# Fitting a minibinder to an ant exonuclease

The target is three-prime repair exonuclease 1 (isoform X1) from ants, of a family of enzymes that trim DNA from its 3′ end.

Target sequence: MEIKTFIFFDLETTGLIKEKIMPRITEIALVAVSRESIFNCNKNSIPRLLSKLVLPVNPQTMIPPIVEDMTKLYNDDMQLVQPFEIEVYELIISFLQRFSPPICFVAHNGNKFDYPIFLAELACINKDQKYRTC

Starting binder, 81 residues: MTEKELEKFPDYRYFKSQFKGNLKLYYFMLFFILLLRALYLKEQRRKGKISDEEFEEKLAEVLANAPEDFKEFYEENIKNR

This is the structural model for those sequences.
């Protein structure tokens, strides 16, 4: 079945993956673009987006000062928002359900950075939950 | 790709305002979209749905003002596949 929706995916974090130590997420950006709009516009531009979600996340750890300066995501501000737990996950799922399947996730260097970090946060949720029905 | 080059694209200002200048995400989206358009044209030619002449014309439109590193990527990895 042909992909109907592309979801461009980008994370801001407390740092890079170093020595297999995963950084924590500080912001999640999801950008939805229809397949149809991509192929009905052959100009060298990004077509009109379906929607976007930019979700700040409490990393539950200190953001190093150099990372704060680079991202403009500051420790005092991040303490005011939810950490990456079930409620954040549910927001993301609800956002994705607005668009026509099949959905394809696209991230720059995702296999080496974005996806491992996102999956690590998901795994932390599962370990902190007593039981999840599927 | 420099910000001056990105400013040529109509969607850049909209994207910049929405993502606080996340040039990495914008450039990646542009690169990926251009790749999808090029691959689509190759498939249409392979299926006989467009002529070789129409393919070259439409591909030239895709590559017009495309970032130089995209053009290099296309020549090295896509054109002869």
């Amino acid at each position: 079945m042909e992909i109907k929706t592309f979801i461009f995916f980008d994370l801001e974090t407390t740092g890079l993956i170093k020595e297999k130590i995963m950084p924590r997420i500080t912001e999640i950006a999801l950008v939805a673009v229809s397949r149809e709009s991509i192929f009905n516009c052959n100009k060298n531009s990004i077509p009109r987006l379906l929607s976007k979600l930019v979700l700040p996340v409490n990393p539950q750890t200190m953001i190093p000062p150099i990372v704060e300066d680079m991202t403009k995501l500051y420790n005092d501000d991040m303490q005011l928002v939810q950490p990456f737990e079930i409620e954040v996950y549910e927001l993301i799922i609800s956002f994705l359900q607005r668009f026509s399947p099949p959905i394809c996730f696209v991230a720059h260097n995702g296999n080496k950075f974005d996806y491992p970090i996102f999956l690590a946060e998901l795994a932390c949720i599962n370990k902190d939950q007593k039981y999840r029905t599927c | 790709m420099t910000e001056k080059e990105l400013e040529k694209f109509p969607d850049y200002r909209y994207f910049k305002s929405q993502f606080k200048g996340n040039l990495k995400l914008y450039y990646f989206m542009l690169f990926f979209i251009l790749l999808l358009r090029a691959l689509y044209l190759k498939e249409q030619r392979r299926k006989g749905k467009i002529s070789d002449e129409e393919f070259e014309e439409k591909l030239a439109e895709v590559l017009a003002n495309a970032p130089e590193d995209f053009k290099e990527f296309y020549e090295e990895n896509i054109k002869n596949r």

The site on the target spans strands carrying Phe6, Phe8, Val31 and Val106, along with the acidic Asp10 and Glu27. Beside them, a helix bearing Ile38 and Phe39 runs into a loop from Asn40 to Leu49. The starting binder meets this surface mainly with its second and third helices.

All the structures and effects here are computed predictions, not measurements. Each design makes one mutation in the current lead, the best binder so far, and is compared with it.

## Helix 3, between the target's loop and strands

Could mutating the binder's Arg37 to Gln give it a tighter hold on the target? No, the predicted hold is looser. Arginine hydrogen-bonds to the backbone of the target's Ile38, Lys43 and Ser45, while the glutamine variant cannot be placed reliably. A shorter, neutral side chain may be less able to reach those backbone groups. The starting design remains the lead.

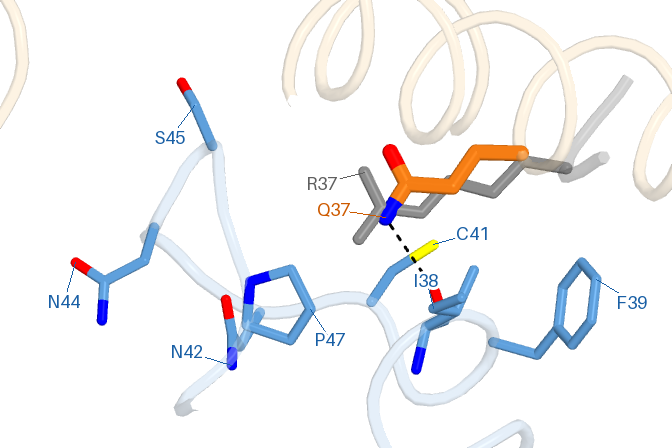
Arg37 to Gln near the target's Ile38, Asn44 and Ser45, with the old side chain in gray, the new one in orange and target residues in blue. The close-ups each come from a single predicted structure, whose polar contacts are dashed; the text follows the consensus of the predictions, so the two can differ.

Is binding impaired by Leu25 to Met? No, it is predicted to be roughly preserved. Leucine rests against the target's Asp10, and methionine, similarly bulky and nonpolar, could plausibly do the same. The variant's position on the target is uncertain, though, and the mutation is not kept.

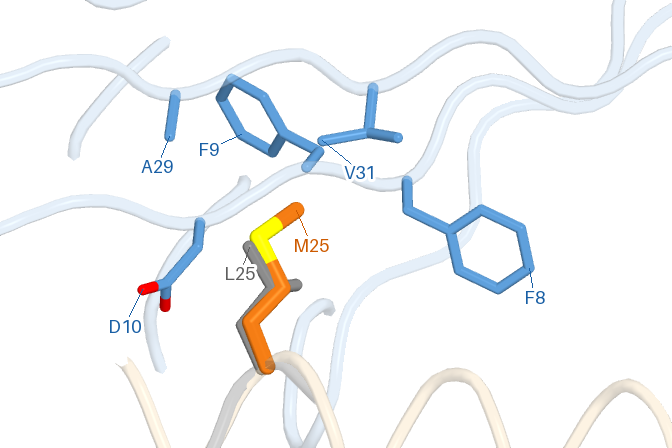
Leu25 to Met, with the target's Phe8, Asp10 and Val31.

Does Leu25 to Val damage binding? It does; modelled binding suffers, and leucine stays. No dependable arrangement of the complex emerges here either. Since methionine is tolerated, the likely issue is reach: valine is shorter than both and may fall short of the target's Asp10. It also tends to be less comfortable in a helix.

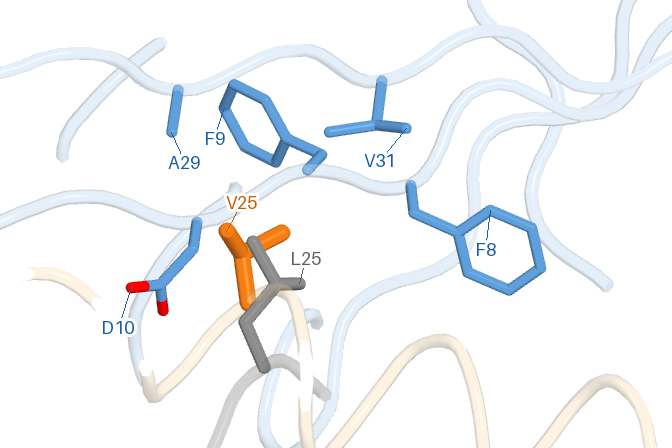
Leu25 to Val, with the target's Phe8, Asp10 and Val31.

Is Arg37 to Lys a gain or a loss for binding? Seemingly neither; the prediction is a wash. Lysine keeps the hydrogen bond to the backbone of the target's Lys43, trades those to Ile38 and Ser45 for one to Asn42, and lies against Ile38 and Phe39. Together with the glutamine result, this suggests the position needs a long, positive side chain, well suited to backbone carbonyl oxygens. The lead keeps arginine.

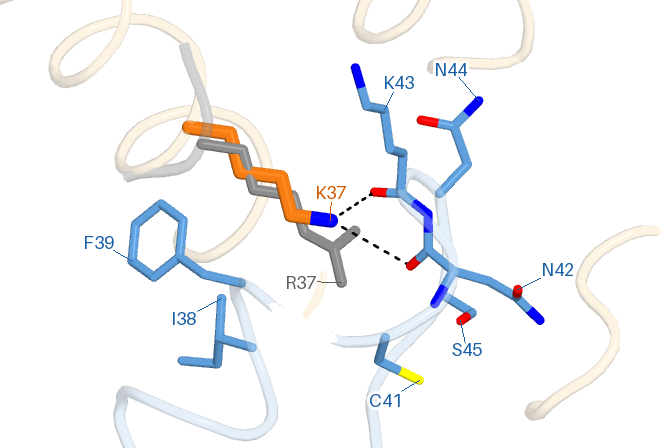
Arg37 to Lys, with the target's Ile38, Phe39, Asn42 and Lys43.

Could Ile33 to Lys tighten the binder's grip? No, a looser grip is predicted. Isoleucine nestles against the target's Ile38 and Ile46, whereas the lysine variant finds no convincing place to sit. Putting a charge among these greasy side chains is probably costly, and the mutation is dropped.

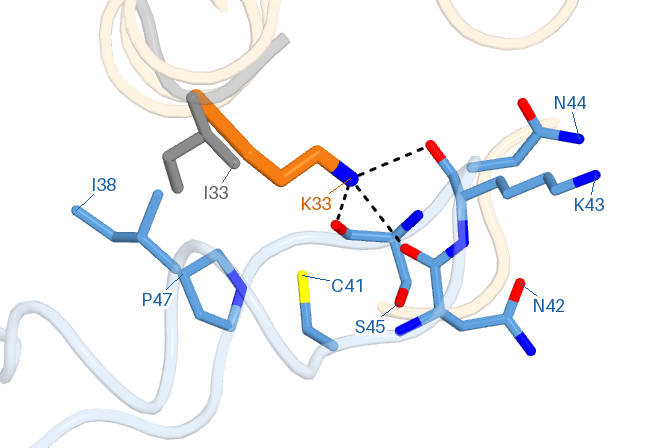
Ile33 to Lys, with the target's Ile38, Ser45 and Pro47.

## Helix 2 and the loop that follows it

Is binding impaired by Asp11 to Leu? Not at all; it is predicted to be enhanced. Aspartate touches the target's Ile46 and hydrogen-bonds to its backbone. Leucine gives up that bond but covers both Ile46 and Pro47, nonpolar neighbors that probably suit it better than they suit an acid.

The effects spread. The binder's Tyr14 gains contact with the target's Ile46 and a hydrogen bond to the Leu49 backbone, and the binder's Phe15 also meets Leu49. Meanwhile, its Tyr26 and Met29 leave the target's Ile46, and its Gln18 stops pressing on the target's Lys52. This design becomes the current lead.

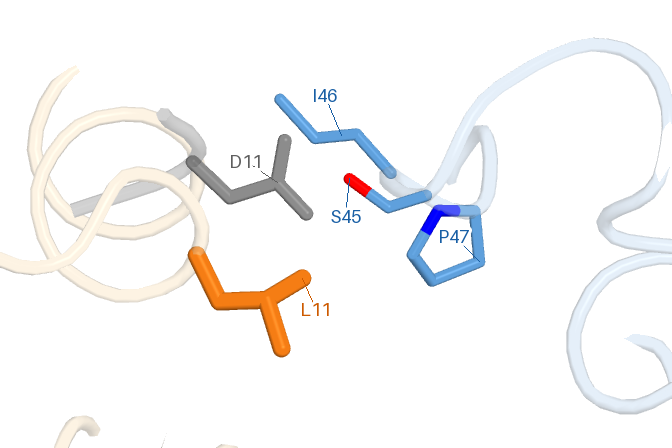
Asp11 to Leu, with the target's Ser45, Ile46 and Pro47.

Does Pro10 to Leu damage binding? It does; predicted binding suffers badly, and proline is retained. Proline only grazes the target's Ile46, so that contact hardly explains the loss, and the leucine variant has no trustworthy bound structure. Proline's rigid ring may help set the start of helix 2.

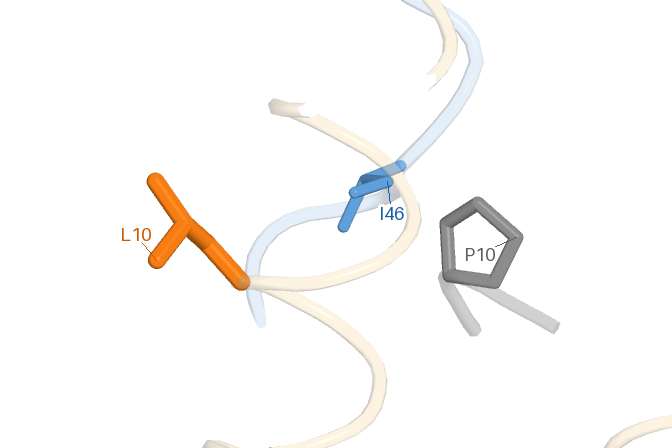
Pro10 to Leu, with the variant laid onto the earlier design's pose near the target's Ile46.

Is Lys20 to Asp a gain or a loss? In the model, seemingly neither. This binder loop residue forms a salt bridge with the target's Glu27, and aspartate replaces that attraction with two negative charges close together. The contacts don't explain why this costs so little, though water may screen the charges. The lead is unchanged.

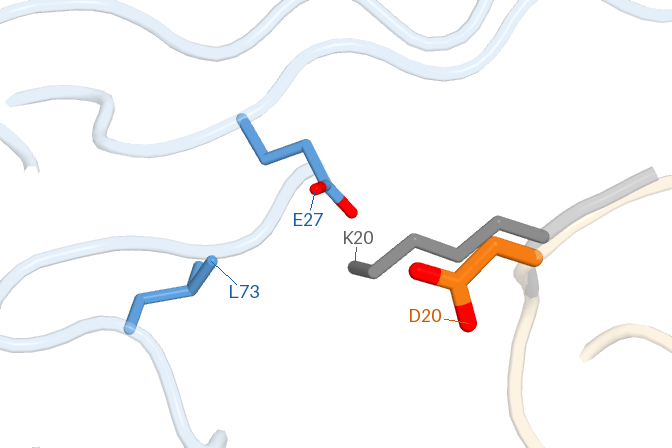
Lys20 to Asp, with the target's Glu27 and Leu73.

## Helix 3 facing the target's Phe6

Could Phe32 to Tyr give the binder a tighter hold? Yes, the computed hold is tighter. Both rings lie against the target's Phe6, Phe8 and Val106, so tyrosine preserves the aromatic fit while adding a hydroxyl. No new hydrogen bond to the target appears, leaving the source of the gain unclear. Tyr32 joins Leu11 in the current lead.

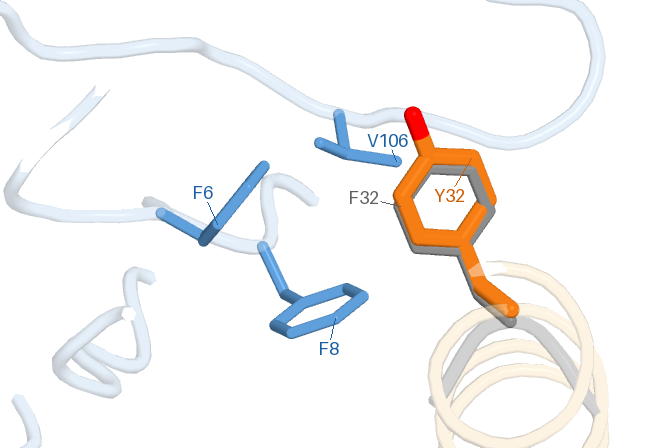
Phe32 to Tyr, with the target's Phe6, Phe8 and Val106.

Is binding impaired by Leu36 to Ile? Yes, severely, according to the prediction. Both isomers touch the target's Phe6, Ile38 and Phe39, so the partners alone offer no explanation. Isoleucine branches closer to the backbone, which may fit this hydrophobic cluster or the binder's own helix poorly. Leucine stays.

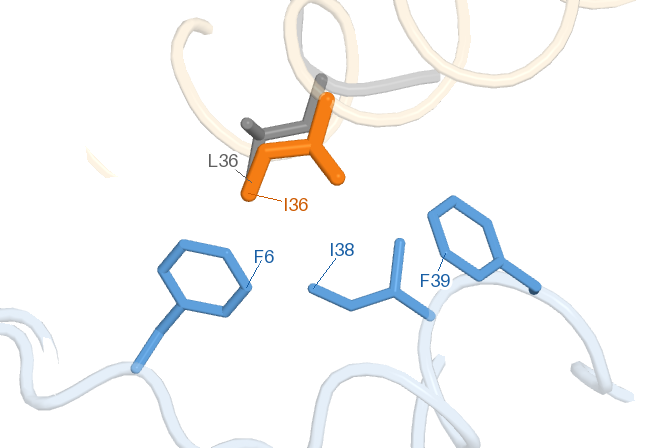
Leu36 to Ile, with the target's Phe6, Ile38 and Phe39.

## Helix 2 along the target's Ile46 and Pro47

Does Leu11 to Phe damage binding? It does, and the predicted damage is large. Leucine sits against the target's Ile46 and Pro47, but with phenylalanine the complex cannot be modelled with confidence. Being nonpolar is apparently not enough here, and a broad, stiff ring may crowd the target's loop. The lead keeps leucine.

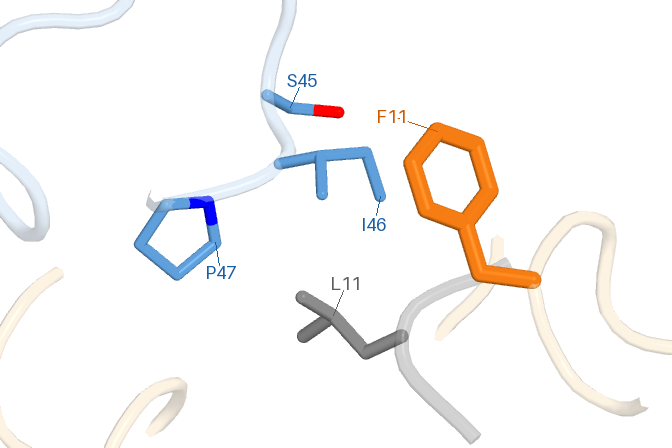
Leu11 to Phe, with the variant laid onto the earlier design's pose beside the target's Ile46 and Pro47.

Is Tyr14 to Ile a gain or a loss? Seemingly a heavy loss of predicted binding. Tyrosine spans the target's Ile46, Pro47 and Leu49 and hydrogen-bonds to the Leu49 backbone. The isoleucine variant has no clear binding position, perhaps because a short, branched side chain cannot cover the same ground as a ring. It is set aside.

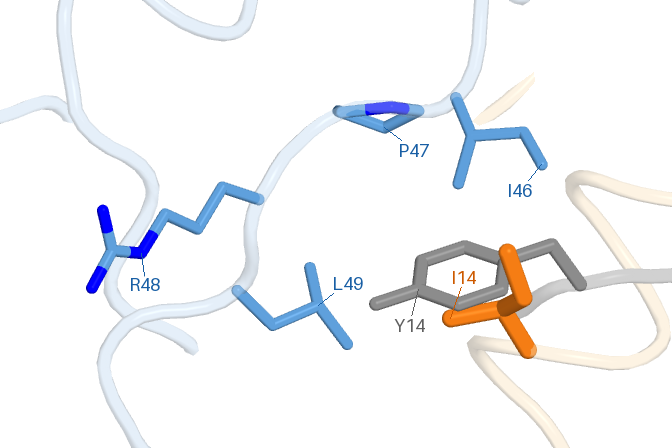
Tyr14 to Ile, with the target's Ile46, Pro47 and Leu49.

Could Tyr14 to Trp strengthen the hold? Yes, a firmer hold is expected. Tryptophan keeps the target's Ile46 and Pro47 and extends to its Val31 and Val33, while giving up Leu49 and the backbone hydrogen bond. Broad hydrophobic coverage therefore seems to matter more than that bond.

Nearby, the binder's Phe15 and Phe19 move from the target's Leu49 to its Phe8. The binder's Gln18 also leaves Leu49 and gains a hydrogen bond to the target's Lys52. The current lead now carries Leu11, Trp14 and Tyr32.

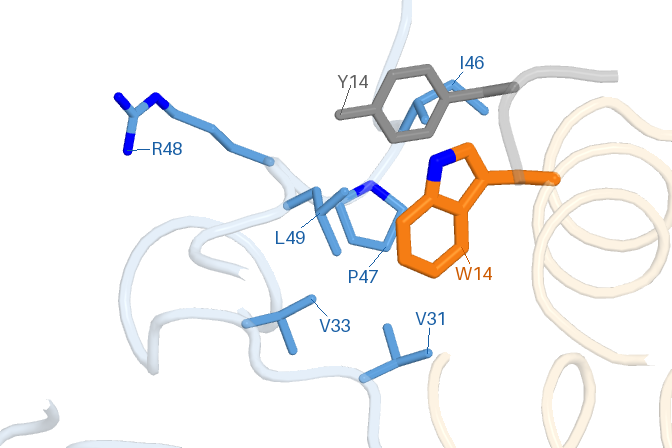
Tyr14 to Trp, with the target's Val31, Val33, Ile46, Pro47 and Leu49.

With Trp14 in place, is binding impaired by Pro10 to Leu? Yes, it is again predicted to be badly impaired. Proline brushes the target's Ile46, and leucine makes no lasting contact. Farther off, the binder's Arg37 loses its contact with the target's Ile38 and its hydrogen bonds to the backbone of Ser37 and Asn40. Such distant losses fit the idea that proline helps position the binder, and it stays.

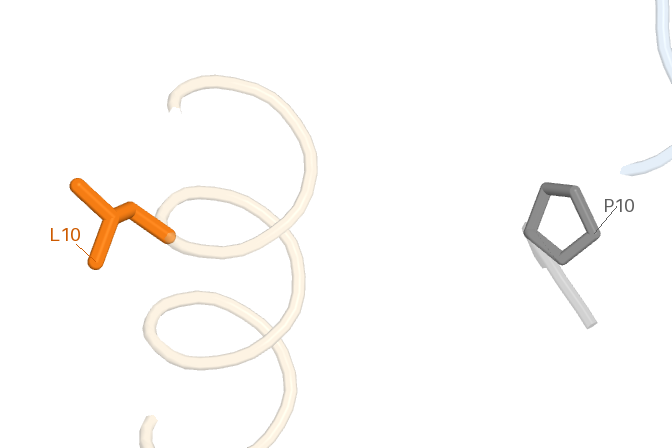
Pro10 to Leu, with the old binder laid onto the new pose and no target residue close enough to be drawn.

## Helix 4 and the target's Cys41

Does Val62 to Ile damage binding? It doesn't; computed binding is about stable. Valine touches the target's Cys41, while isoleucine has no consistent partner. The binder's Leu11 also slips off the target's Ile46, and its Arg37 loses contact with the target's Ile38 and a bond to the Ser37 backbone. These contacts appear dispensable in this design, but nothing is gained, so valine remains.

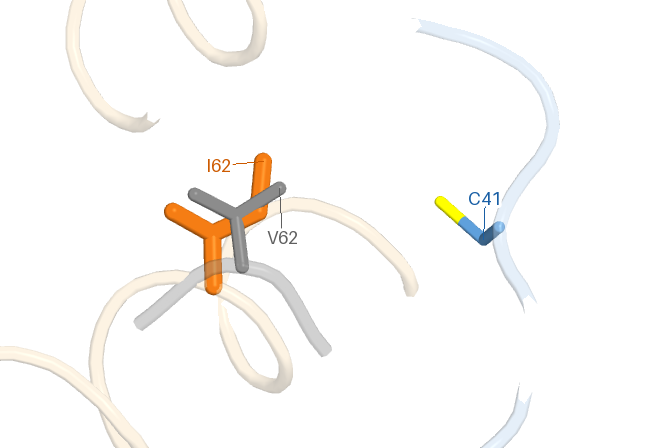
Val62 to Ile, with the target's Cys41.

## Around the target's Phe8 and Ile38

Is the binder's Ile33 to Val a gain or a loss? Seemingly a gain in predicted binding. In the current lead, isoleucine touches the target's Phe8, Ile38 and Pro47, and valine keeps only Phe8. The binder's Leu11 also loses the target's Ile46, and its Tyr32 loses Phe8. Lost contacts don't account for an improvement, but a smaller nonpolar side chain may let the surfaces settle together with less strain. Valine is carried into the lead.

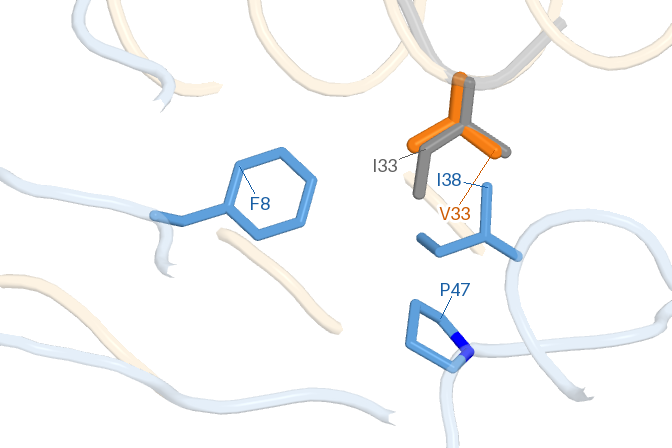
Ile33 to Val, with the target's Phe8, Ile38 and Pro47.

Could Leu36 to Tyr give a tighter hold? No, the modelled hold is far looser. Leucine fits among the target's Phe6, Ile38 and Phe39, whereas tyrosine touches only Phe39. The binder's Tyr32 picks up the target's Phe6 and Phe8, and its Arg37 picks up Phe39, but its Pro10 leaves the target's Asn44. With isoleucine also faring poorly, this spot seems to need leucine's particular shape, and the lead keeps it.

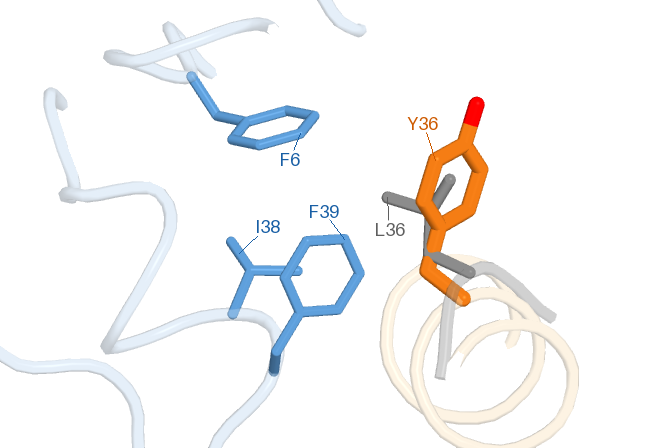
Leu36 to Tyr, with the target's Phe6, Ile38 and Phe39.

Is binding impaired by changing the binder's Val33 to Phe? Yes, the prediction is that it is impaired. Phenylalanine keeps the target's Phe8 and regains Ile38 and Pro47, but three other pairings break: the binder's Pro10, Trp14 and Leu36 lose the target's Asn44, Val33 and Phe39, respectively. The ring may act as a wedge, making its own contacts at its neighbors' expense. Valine stays.

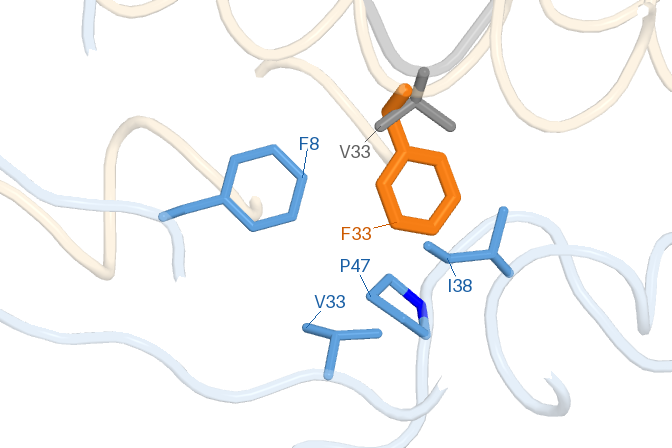
The binder's Val33 to Phe, with the target's Phe8, Val33, Ile38 and Pro47.

Does Phe15 to Trp damage binding? It does; predicted binding falls sharply, and the mutation is discarded. Phenylalanine rests on the target's Phe8, while the tryptophan variant yields no reliable complex. The binder's Phe19, Met29 and Val33 share that same target ring, so there may be no room for a larger side chain.

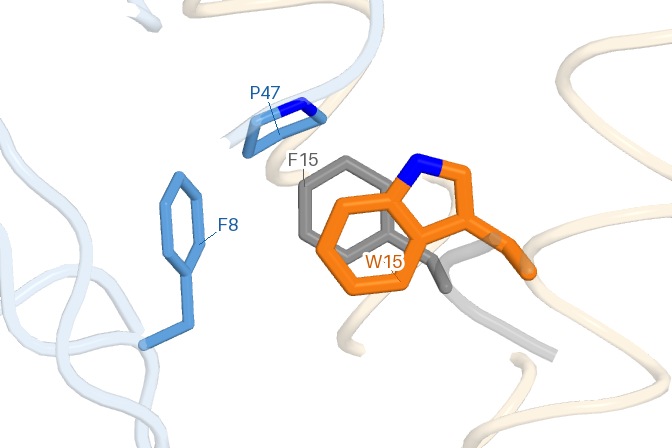
Phe15 to Trp, with the variant laid onto the earlier design's pose near the target's Phe8 and Pro47.

## What this target wants

The best design carries Asp11 to Leu, Tyr14 to Trp, Phe32 to Tyr and Ile33 to Val. It is predicted to bind far better than the starting design, with a confidently modelled interface.

Final binder: MTEKELEKFPLYRWFKSQFKGNLKLYYFMLFYVLLLRALYLKEQRRKGKISDEEFEEKLAEVLANAPEDFKEFYEENIKNR

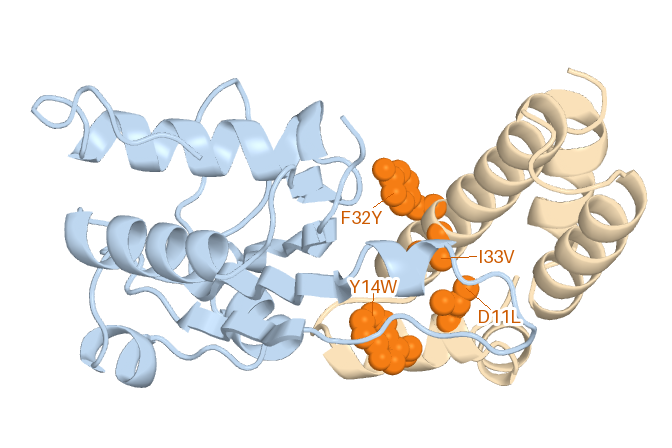
The final complex, with the target in pale blue, the binder in pale orange and the side chains that differ from the start as orange spheres.

The predictions favor a hydrophobic face with carefully matched sizes. On the binder's helix 2, that means leucine at 11 against the target's Pro47, tryptophan at 14 across the target's Val31, Val33, Ile46 and Pro47, and phenylalanine at 15 on its Phe8. Proline is preferred at 10, probably for its effect on the backbone.

On helix 3, they favor leucine or methionine at 25, tyrosine at 32 against the target's Val106, a small valine at 33 against its Phe8, and leucine at 36 among its Phe6, Ile38 and Phe39. Position 37 does best with arginine or lysine, which can hydrogen-bond to the target's loop backbone. Positions 20 and 62 tolerate the one mutation tried at each.

The predictions argue against a charge or a ring at 33, an acid at 11, and extra bulk at 11, 15 or 36. They also disfavor isoleucine at 14 or 36, valine at 25 and glutamine at 37. On this surface, a side chain's fit with its neighbors appears to matter more than how many target residues it touches.